Q: What chemical problem does this site pose for a binder?

A: The target is an archaeal HIT family protein, a relative of the nucleotide-binding proteins named for their histidine triad motif. The site is mostly greasy: isoleucines, phenylalanines, leucines and a proline, with a lysine, a serine and acidic residues among them. A binder has to cover the apolar surface snugly without stranding the polar groups. Everything said here about structure or binding is a computed prediction; nothing has been measured.

Q: These are the chains, each numbered from its first residue. The target is: MADCIFCKIIKEEIPCAKVYENDEVLAFLDISPVNKGHVLVLPKKHFENIENLPDEILCEIARTIKKLSKAALKAVGADSFNLGLNNGKNAGQLVQHVHFHIMPRFENDGYKLWIGKKYTEGEMEKIAKSIKKNL
The binder, a three-helix miniprotein, starts as: QSALEKMKELLEQAKKILKENKGEKGKKEIKALFEEAWDIFMEEQEKGPNRETLELMYDFLGVAFKVLKQ

Predicted complex (target, then binder):
């Protein structure tokens, strides 16, 4: 899309710190990283969300994440990372071009993990059945 | 003046520098504007994700890149 910021980066209208590129996938450093080595991995074609992403491109992104996470961890001296996808407005997706986050983690880096909640009695099994039904 | 309004002003100043094409003087000016825009952007990002300031920061990077290539 002409007004999508990531499409502008893909067209080289906006510069980026590129770390990987092939015909289907672009990866570059986040300009406001969670920690050093924070990489964004995204399709070069414009798809807003993971449900719009063709399976073949999703698989190529997954292979790219696997190799890039190893490289990013080595580059910054980390041994751990979070893989993230903010899919949809309520998940905090700011740019409407699907992108995956590789976020290196360090001891005492100041970030907290999600705090879990409890199911009520019977709720977990009921939801599990519903998920299976909607596959 | 809000962060969003200030960043919009900085972007317009950056566009003016690009149009004026003053060589090394313009490059020096854009670097100073970049530092100011970056500081505002980082302060806003610390308050939580903000689409508008993120988009403005990326647009600023595009303009600054062009100035540095003149």
Its third helix holds Tyr58 and Asp59 side by side. Would the Tyr58Phe + Asp59Lys variant bind the target weaker than the parent, or stronger?

A: Weaker, most likely, and by a large margin. In the parent, binder Tyr58 lies among target Ile5, Phe6, Ile9, Ile14 and Ile31, while binder Asp59 forms a salt bridge with target Lys8. The variant gets no reliable predicted placement. Lys59 would put a positive charge near another one, which may be part of the trouble, but the pair doesn't show which mutation does the harm. The parent is unchanged.

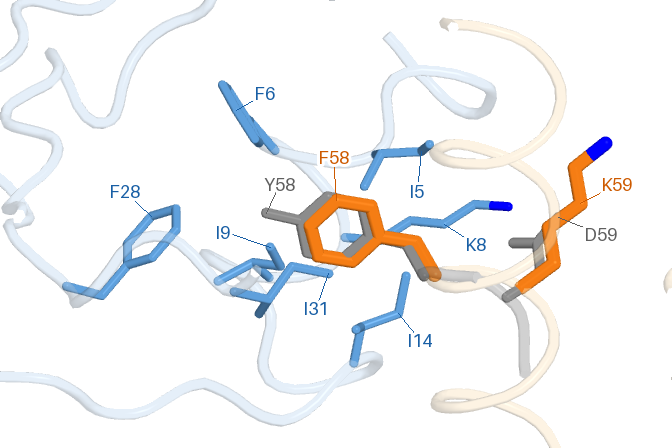
Tyr58Phe + Asp59Lys in close-up, with the old side chains gray, the new ones orange and target residues including Ile5, Lys8 and Ile31 blue. These views use one predicted model apiece and draw its polar contacts as dashes; the text counts only contacts that most of the models share.

Q: Next come two positions on the second helix and one on the third. Does Phe41Tyr + Gln45Leu + Leu61Ile improve predicted binding to the target?

A: Yes, plainly. Binder Phe41 rests against target Ile31 and Ser32; Tyr41 gives up Ile31 but keeps Ser32 and gains a hydrogen bond with it. Residue 45 only grazes Ser32 before and after. At position 61, Leu touches target Ile31, and Ile reaches both Pro15 and Ile31. A likely reason is that tyrosine's hydroxyl suits a serine better than a bare ring does, though the three mutations aren't separated. All three carry forward into the new parent.

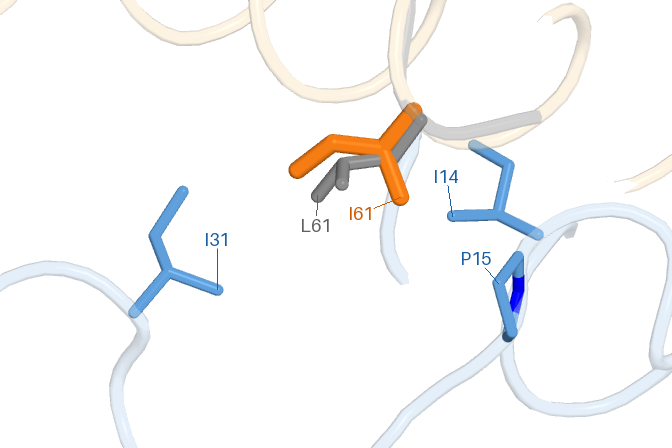
Leu61Ile in close-up, with target Ile14, Pro15 and Ile31.

Q: Now Asn50, in the loop before the third helix, changes together with Tyr58. Up, down, or flat: predicted binding after Asn50Leu + Tyr58His?

A: Down, and far down. Binder Asn50 makes only slight contact with target Leu94, whereas Tyr58 sits in the cluster of isoleucines with Phe6. With both changed, the model finds no dependable pose. Histidine is smaller and more polar than tyrosine, so it probably fills a greasy pocket less well. Leu50 can't be cleared or blamed from this pair. The parent stays.

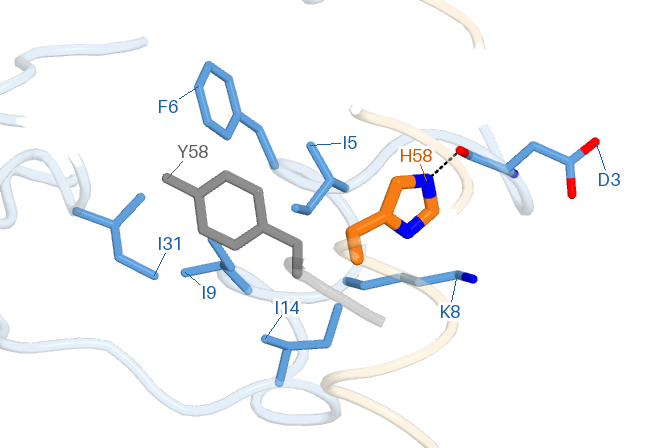
Tyr58His in close-up, with target residues including Ile5, Phe6, Ile9, Ile14 and Ile31.

Q: Would the Met42Leu + Leu45Gln + Pro49Tyr variant bind the target weaker than the parent, or stronger? Two of these are on the second helix, and Pro49 is in the loop after it.

A: Weaker, most likely, again by a wide margin. Met42 has no steady contact with the target, and Leu45 only brushes Ser32. Pro49 is the one with a firm contact, against target Leu94. None of the three replacements can be placed with confidence. A bulky tyrosine may not fit where a compact proline did, but that is an inference from a triple change. The parent keeps Met42, Leu45 and Pro49.

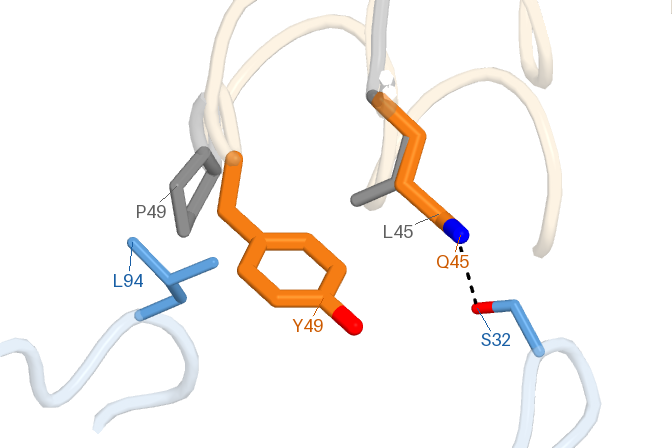
Leu45Gln and Pro49Tyr in close-up, with target Ser32 and Leu94.

Q: Two positions near opposite ends of the third helix's contact face change next. Does Arg51Ala + Phe65His improve predicted binding to the target?

A: Yes, it is expected to bind better. Arg51 of the binder lies against target Leu94 and hydrogen-bonds to that residue's backbone. Ala51 loses the hydrogen bond but still touches Leu94. At position 65, Phe and His both rest against target Pro15. Perhaps a small apolar side chain suits Leu94 better than a charged one, though His65 could equally be the source of the gain. Both mutations join the parent.

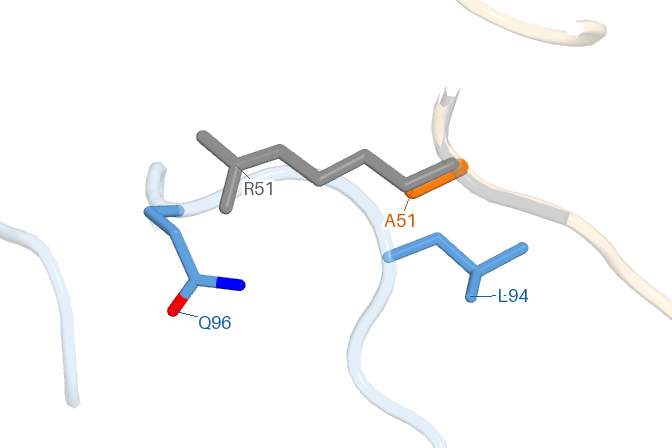
Arg51Ala in close-up, with target Leu94 and Gln96.

Q: The same two positions change again, this time with Gly62 between them. Up, down, or flat: predicted binding after Ala51Met + Gly62Asn + His65Phe?

A: Down, by a lot. Ala51 sits on target Leu94, His65 on Pro15, and Gly62 lightly touches Glu13, Ile14 and Pro15. The variant has no trustworthy predicted pose. Asn62 puts a side chain where glycine has none, so crowding is a plausible cause, but Met51 and Phe65 are changed too. The parent keeps Ala51, Gly62 and His65.

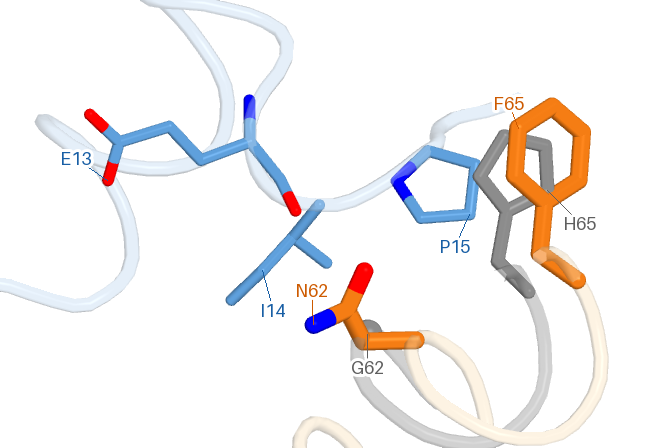
Gly62Asn and His65Phe in close-up, with target Glu13, Ile14 and Pro15.

Q: Would the Tyr41Val + Pro49Phe + Tyr58Leu variant bind the target weaker than the parent, or stronger?

A: Weaker, most likely, and severely so. The parent's Tyr41 hydrogen-bonds to target Ser32, Pro49 covers Leu94, and Tyr58 fills the space between Ile5, Phe6, Ile9, Ile14 and Ile31. No convincing placement emerges once all three change. Leu58 is greasy but lacks an aromatic ring, which suggests that greasiness alone may not be enough there. The other two changes may contribute as well. The parent stands.

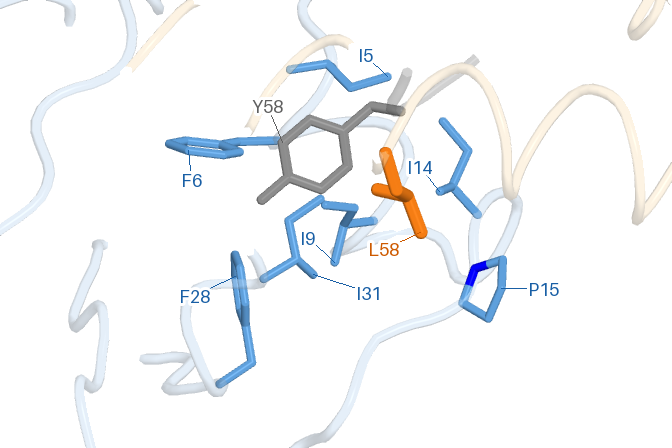
Tyr58Leu in close-up, with target residues including Ile5, Phe6, Ile9, Ile14 and Ile31.

Q: Glu55 and Ile61 are both on the third helix. Does Glu55Arg + Ile61Phe improve predicted binding to the target?

A: No, it makes predicted binding worse. Yet the contacts look the same: residue 55 still lies against target Ile5, and residue 61 still meets Pro15 and Ile31. The contacts therefore don't explain the loss. Arg reverses the charge at 55 and Phe is larger than Ile at 61, but neither can be singled out. The parent keeps Glu55 and Ile61.

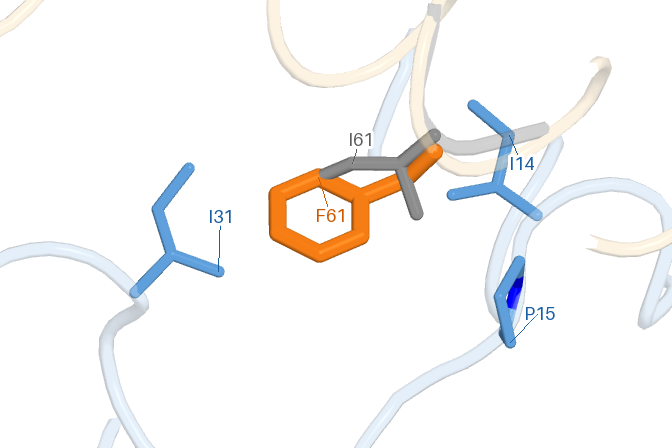
Ile61Phe in close-up, with target Ile14, Pro15 and Ile31.

Q: Leu18 is on the first helix. Up, down, or flat: predicted binding after Leu18Tyr + Glu55Asn?

A: Flat. Neither Leu18 nor Tyr18 has a steady contact with the target, and at position 55 both Glu and Asn rest against target Ile5. With those contacts preserved, little change is unsurprising; it also suggests that a negative charge at 55 isn't essential. The parent is kept as it was.

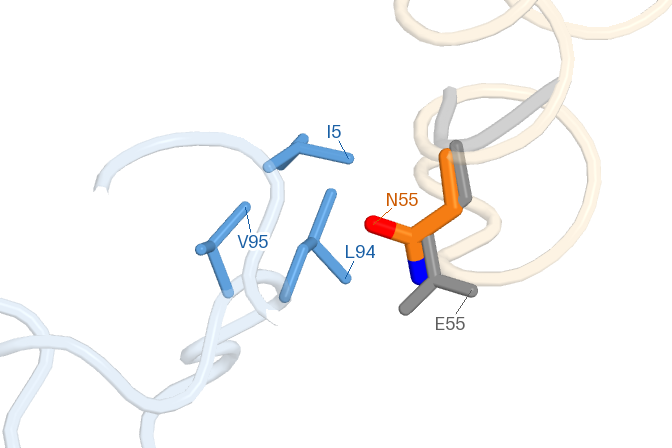
Glu55Asn in close-up, with target Ile5, Leu94 and Val95.

Q: Asp59 changes again, now with its neighbour Phe60. Would the Asp59Leu + Phe60Met variant bind the target weaker than the parent, or stronger?

A: Stronger, most likely. Asp59's salt bridge with target Lys8 disappears, and Leu59 instead lies against both Ile5 and Lys8. Residue 60 has no steady contact with the target in either form. The probable reason is that an apolar side chain suits Ile5 and can also lie along lysine's carbon chain, making up for the lost charge pair. Phe60Met comes along untested by itself. Both mutations enter the parent.

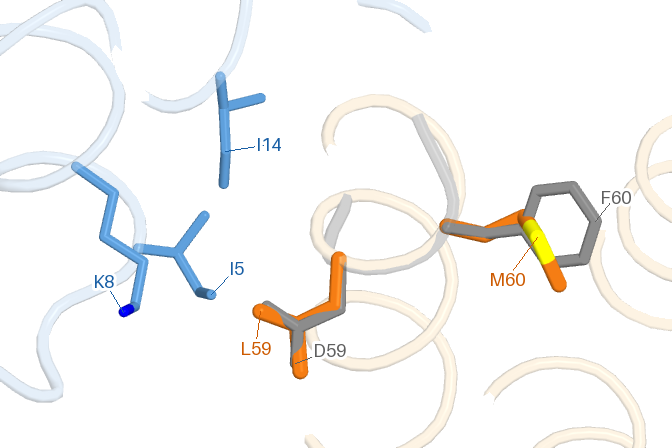
Asp59Leu + Phe60Met in close-up, with target Ile5, Lys8 and Ile14.

Q: Does Asn50Val + Leu59Ile improve predicted binding to the target?

A: No, it makes predicted binding far worse. Residue 50 grazes target Leu94 either way. Leu59, however, touches Ile5 and Lys8, while Ile59 loses both and makes only a faint contact with Ile14. Leucine and isoleucine are equally greasy, so side-chain shape is the likelier issue at 59, though Val50 may add to the loss. Leu59 stays in the parent, as does Asn50.

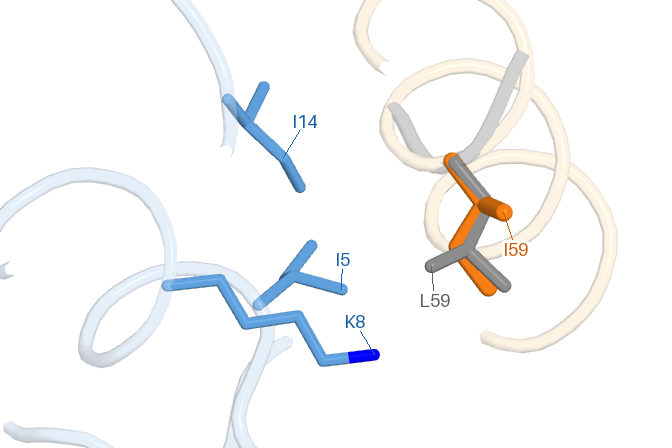
Leu59Ile in close-up, with target Ile5, Lys8 and Ile14.

Q: Trp38 is on the second helix. Up, down, or flat: predicted binding after Trp38Phe + Glu55Asn?

A: Flat. That is a little surprising, because both contacts thin out: Trp38 sits firmly on target Ile31 where Phe38 only skims it, and Asn55 likewise has a looser hold on Ile5 than Glu55. The contacts alone don't account for the even result. It may mean that neither contact contributes much, or that two effects cancel. The parent doesn't change.

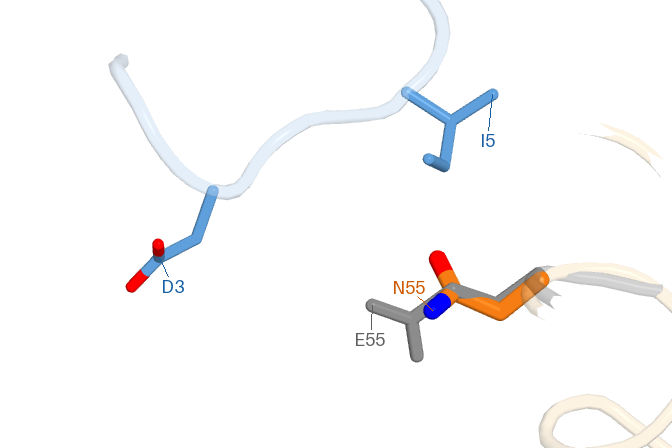
Glu55Asn in close-up, with target Asp3 and Ile5.

Q: Would the Tyr58Asn + Leu59Trp variant bind the target weaker than the parent, or stronger?

A: Weaker, most likely, by a large margin. Tyr58 occupies the isoleucine-rich pocket, and Leu59 covers target Ile5 and Lys8. The variant yields no pose worth relying on. Asn58 is small and polar, a poor match for such greasy surroundings, and Trp59 is much bulkier than leucine. Either could be responsible. Tyr58 and Leu59 remain in the parent.

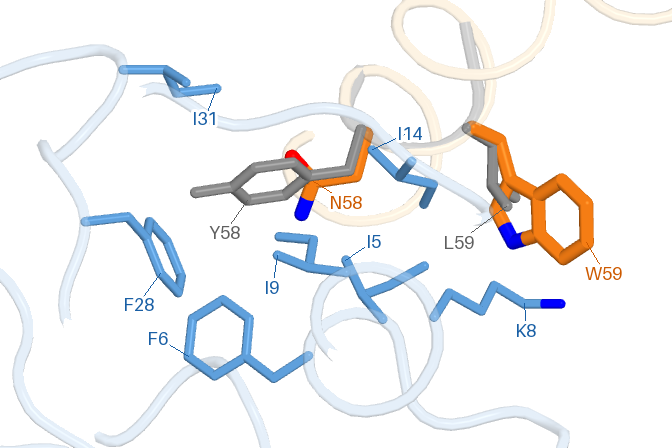
Tyr58Asn + Leu59Trp laid onto the earlier design's pose, with target residues including Ile5, Phe6, Lys8 and Ile14.

Q: This step puts the starting side chains back at three positions. Does Tyr41Phe + Ile61Leu + His65Phe improve predicted binding to the target?

A: No, it makes predicted binding much worse. Phe41 still touches target Ser32 but loses the hydrogen bond. Ile61 meets Ile14, Pro15 and Ile31 in this parent, whereas Leu61 keeps only Pro15. Phe65 holds on to Pro15 as His65 does. Elsewhere, unchanged Leu59 loses its contact with Ile5. The missing hydroxyl and the poorer fit at 61 are both plausible causes, but they can't be told apart here. The parent stays.

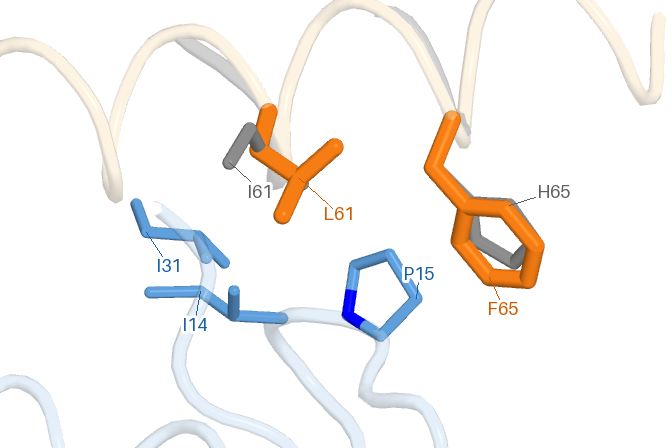
Ile61Leu and His65Phe in close-up, with target Ile14, Pro15 and Ile31.

Q: Up, down, or flat: predicted binding after Asn50Gln + Leu59Val?

A: Down. Gln50 brushes target Leu94 much as Asn50 does, but Val59 has no steady contact with the target, where Leu59 touches Ile5 and Lys8. Valine is shorter than leucine, so it probably can't cover the same surface. Leu59 is kept, and so is Asn50.

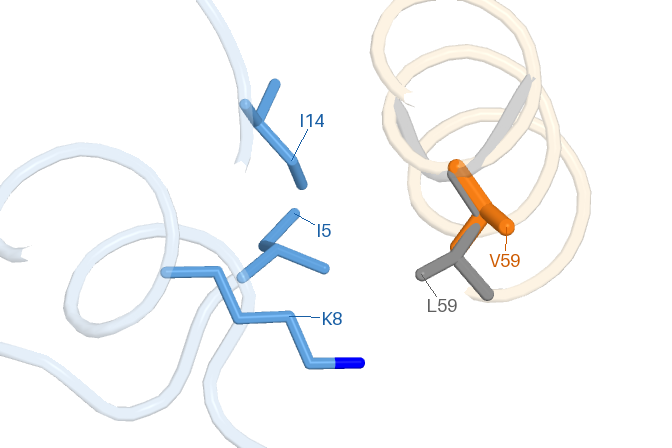
Leu59Val in close-up, with target Ile5, Lys8 and Ile14.

Q: Would the Tyr41Gln + Tyr58Phe variant bind the target weaker than the parent, or stronger?

A: Weaker, most likely, and by far. Tyr41 has its hydrogen bond with target Ser32, and Tyr58 its greasy pocket; with both changed, the model can't settle on a credible pose. Gln41 is polar but not aromatic, and Phe58 is aromatic but has no hydroxyl. Either loss could matter, and the pair leaves the question open. The parent holds.

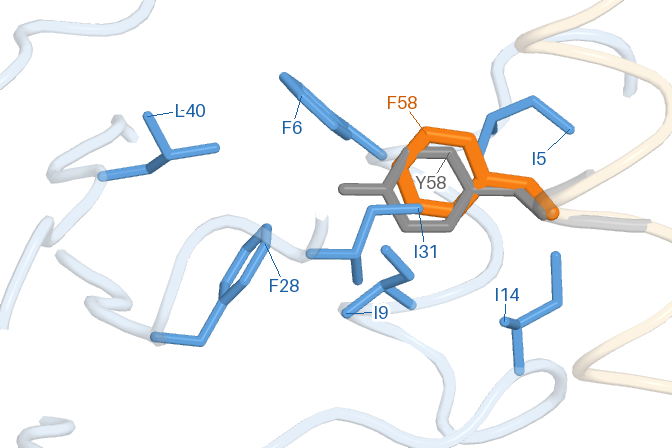
Tyr58Phe in close-up, with target residues including Ile5, Phe6, Ile9, Ile14 and Ile31.

Q: Which design is the overall best, then?

A: The one carrying Phe41Tyr, Gln45Leu, Arg51Ala, Asp59Leu, Phe60Met, Leu61Ile and Phe65His. It is predicted to bind far better than the starting design, and its modelled interface is confident. The full binder reads: QSALEKMKELLEQAKKILKENKGEKGKKEIKALFEEAWDIYMEELEKGPNAETLELMYLMIGVAHKVLKQ

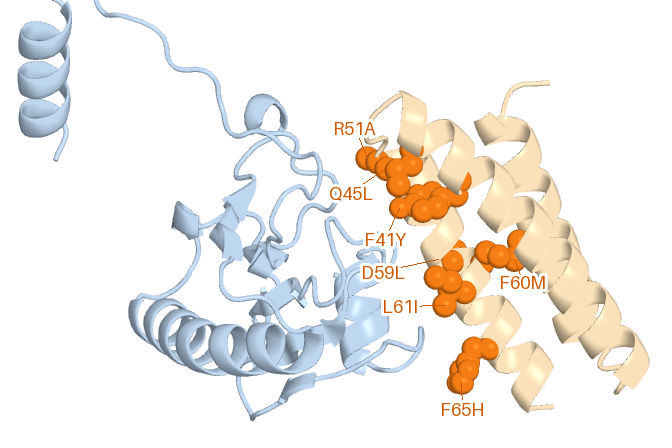
The whole complex, with the target pale blue, the binder pale orange and the side chains that differ from the start shown as orange spheres.

Q: What does this target want from a binder?

A: The predictions favor a greasy, closely fitted third helix. Tyr58 is its centre, set among target Ile5, Phe6, Ile9, Ile14 and Ile31. Phe, His, Leu and Asn there all come with large predicted losses, though always alongside another mutation. Next to it, position 59 favors Leu against Ile5 and Lys8. Asp can pair with Lys8 but belongs to a weaker parent, and Lys, Ile, Val and Trp all appear in losing variants.

Position 61 favors Ile for target Ile14, Pro15 and Ile31, with Leu and Phe looking less suitable. Position 41 favors Tyr, which both touches and hydrogen-bonds to Ser32. Around Leu94, the predictions favor compact Pro49 and small Ala51, with Leu54 beside them, never varied. His65 rests on Pro15, but so does Phe, so its own value is unsettled.

Some positions look more forgiving: Glu or Asn at 55, and perhaps Trp or Phe at 38. What to avoid, on these predictions, is polar or poorly shaped side chains in the isoleucine pocket, a positive charge facing Lys8, and, more tentatively, bulk at 49 or any side chain at Gly62.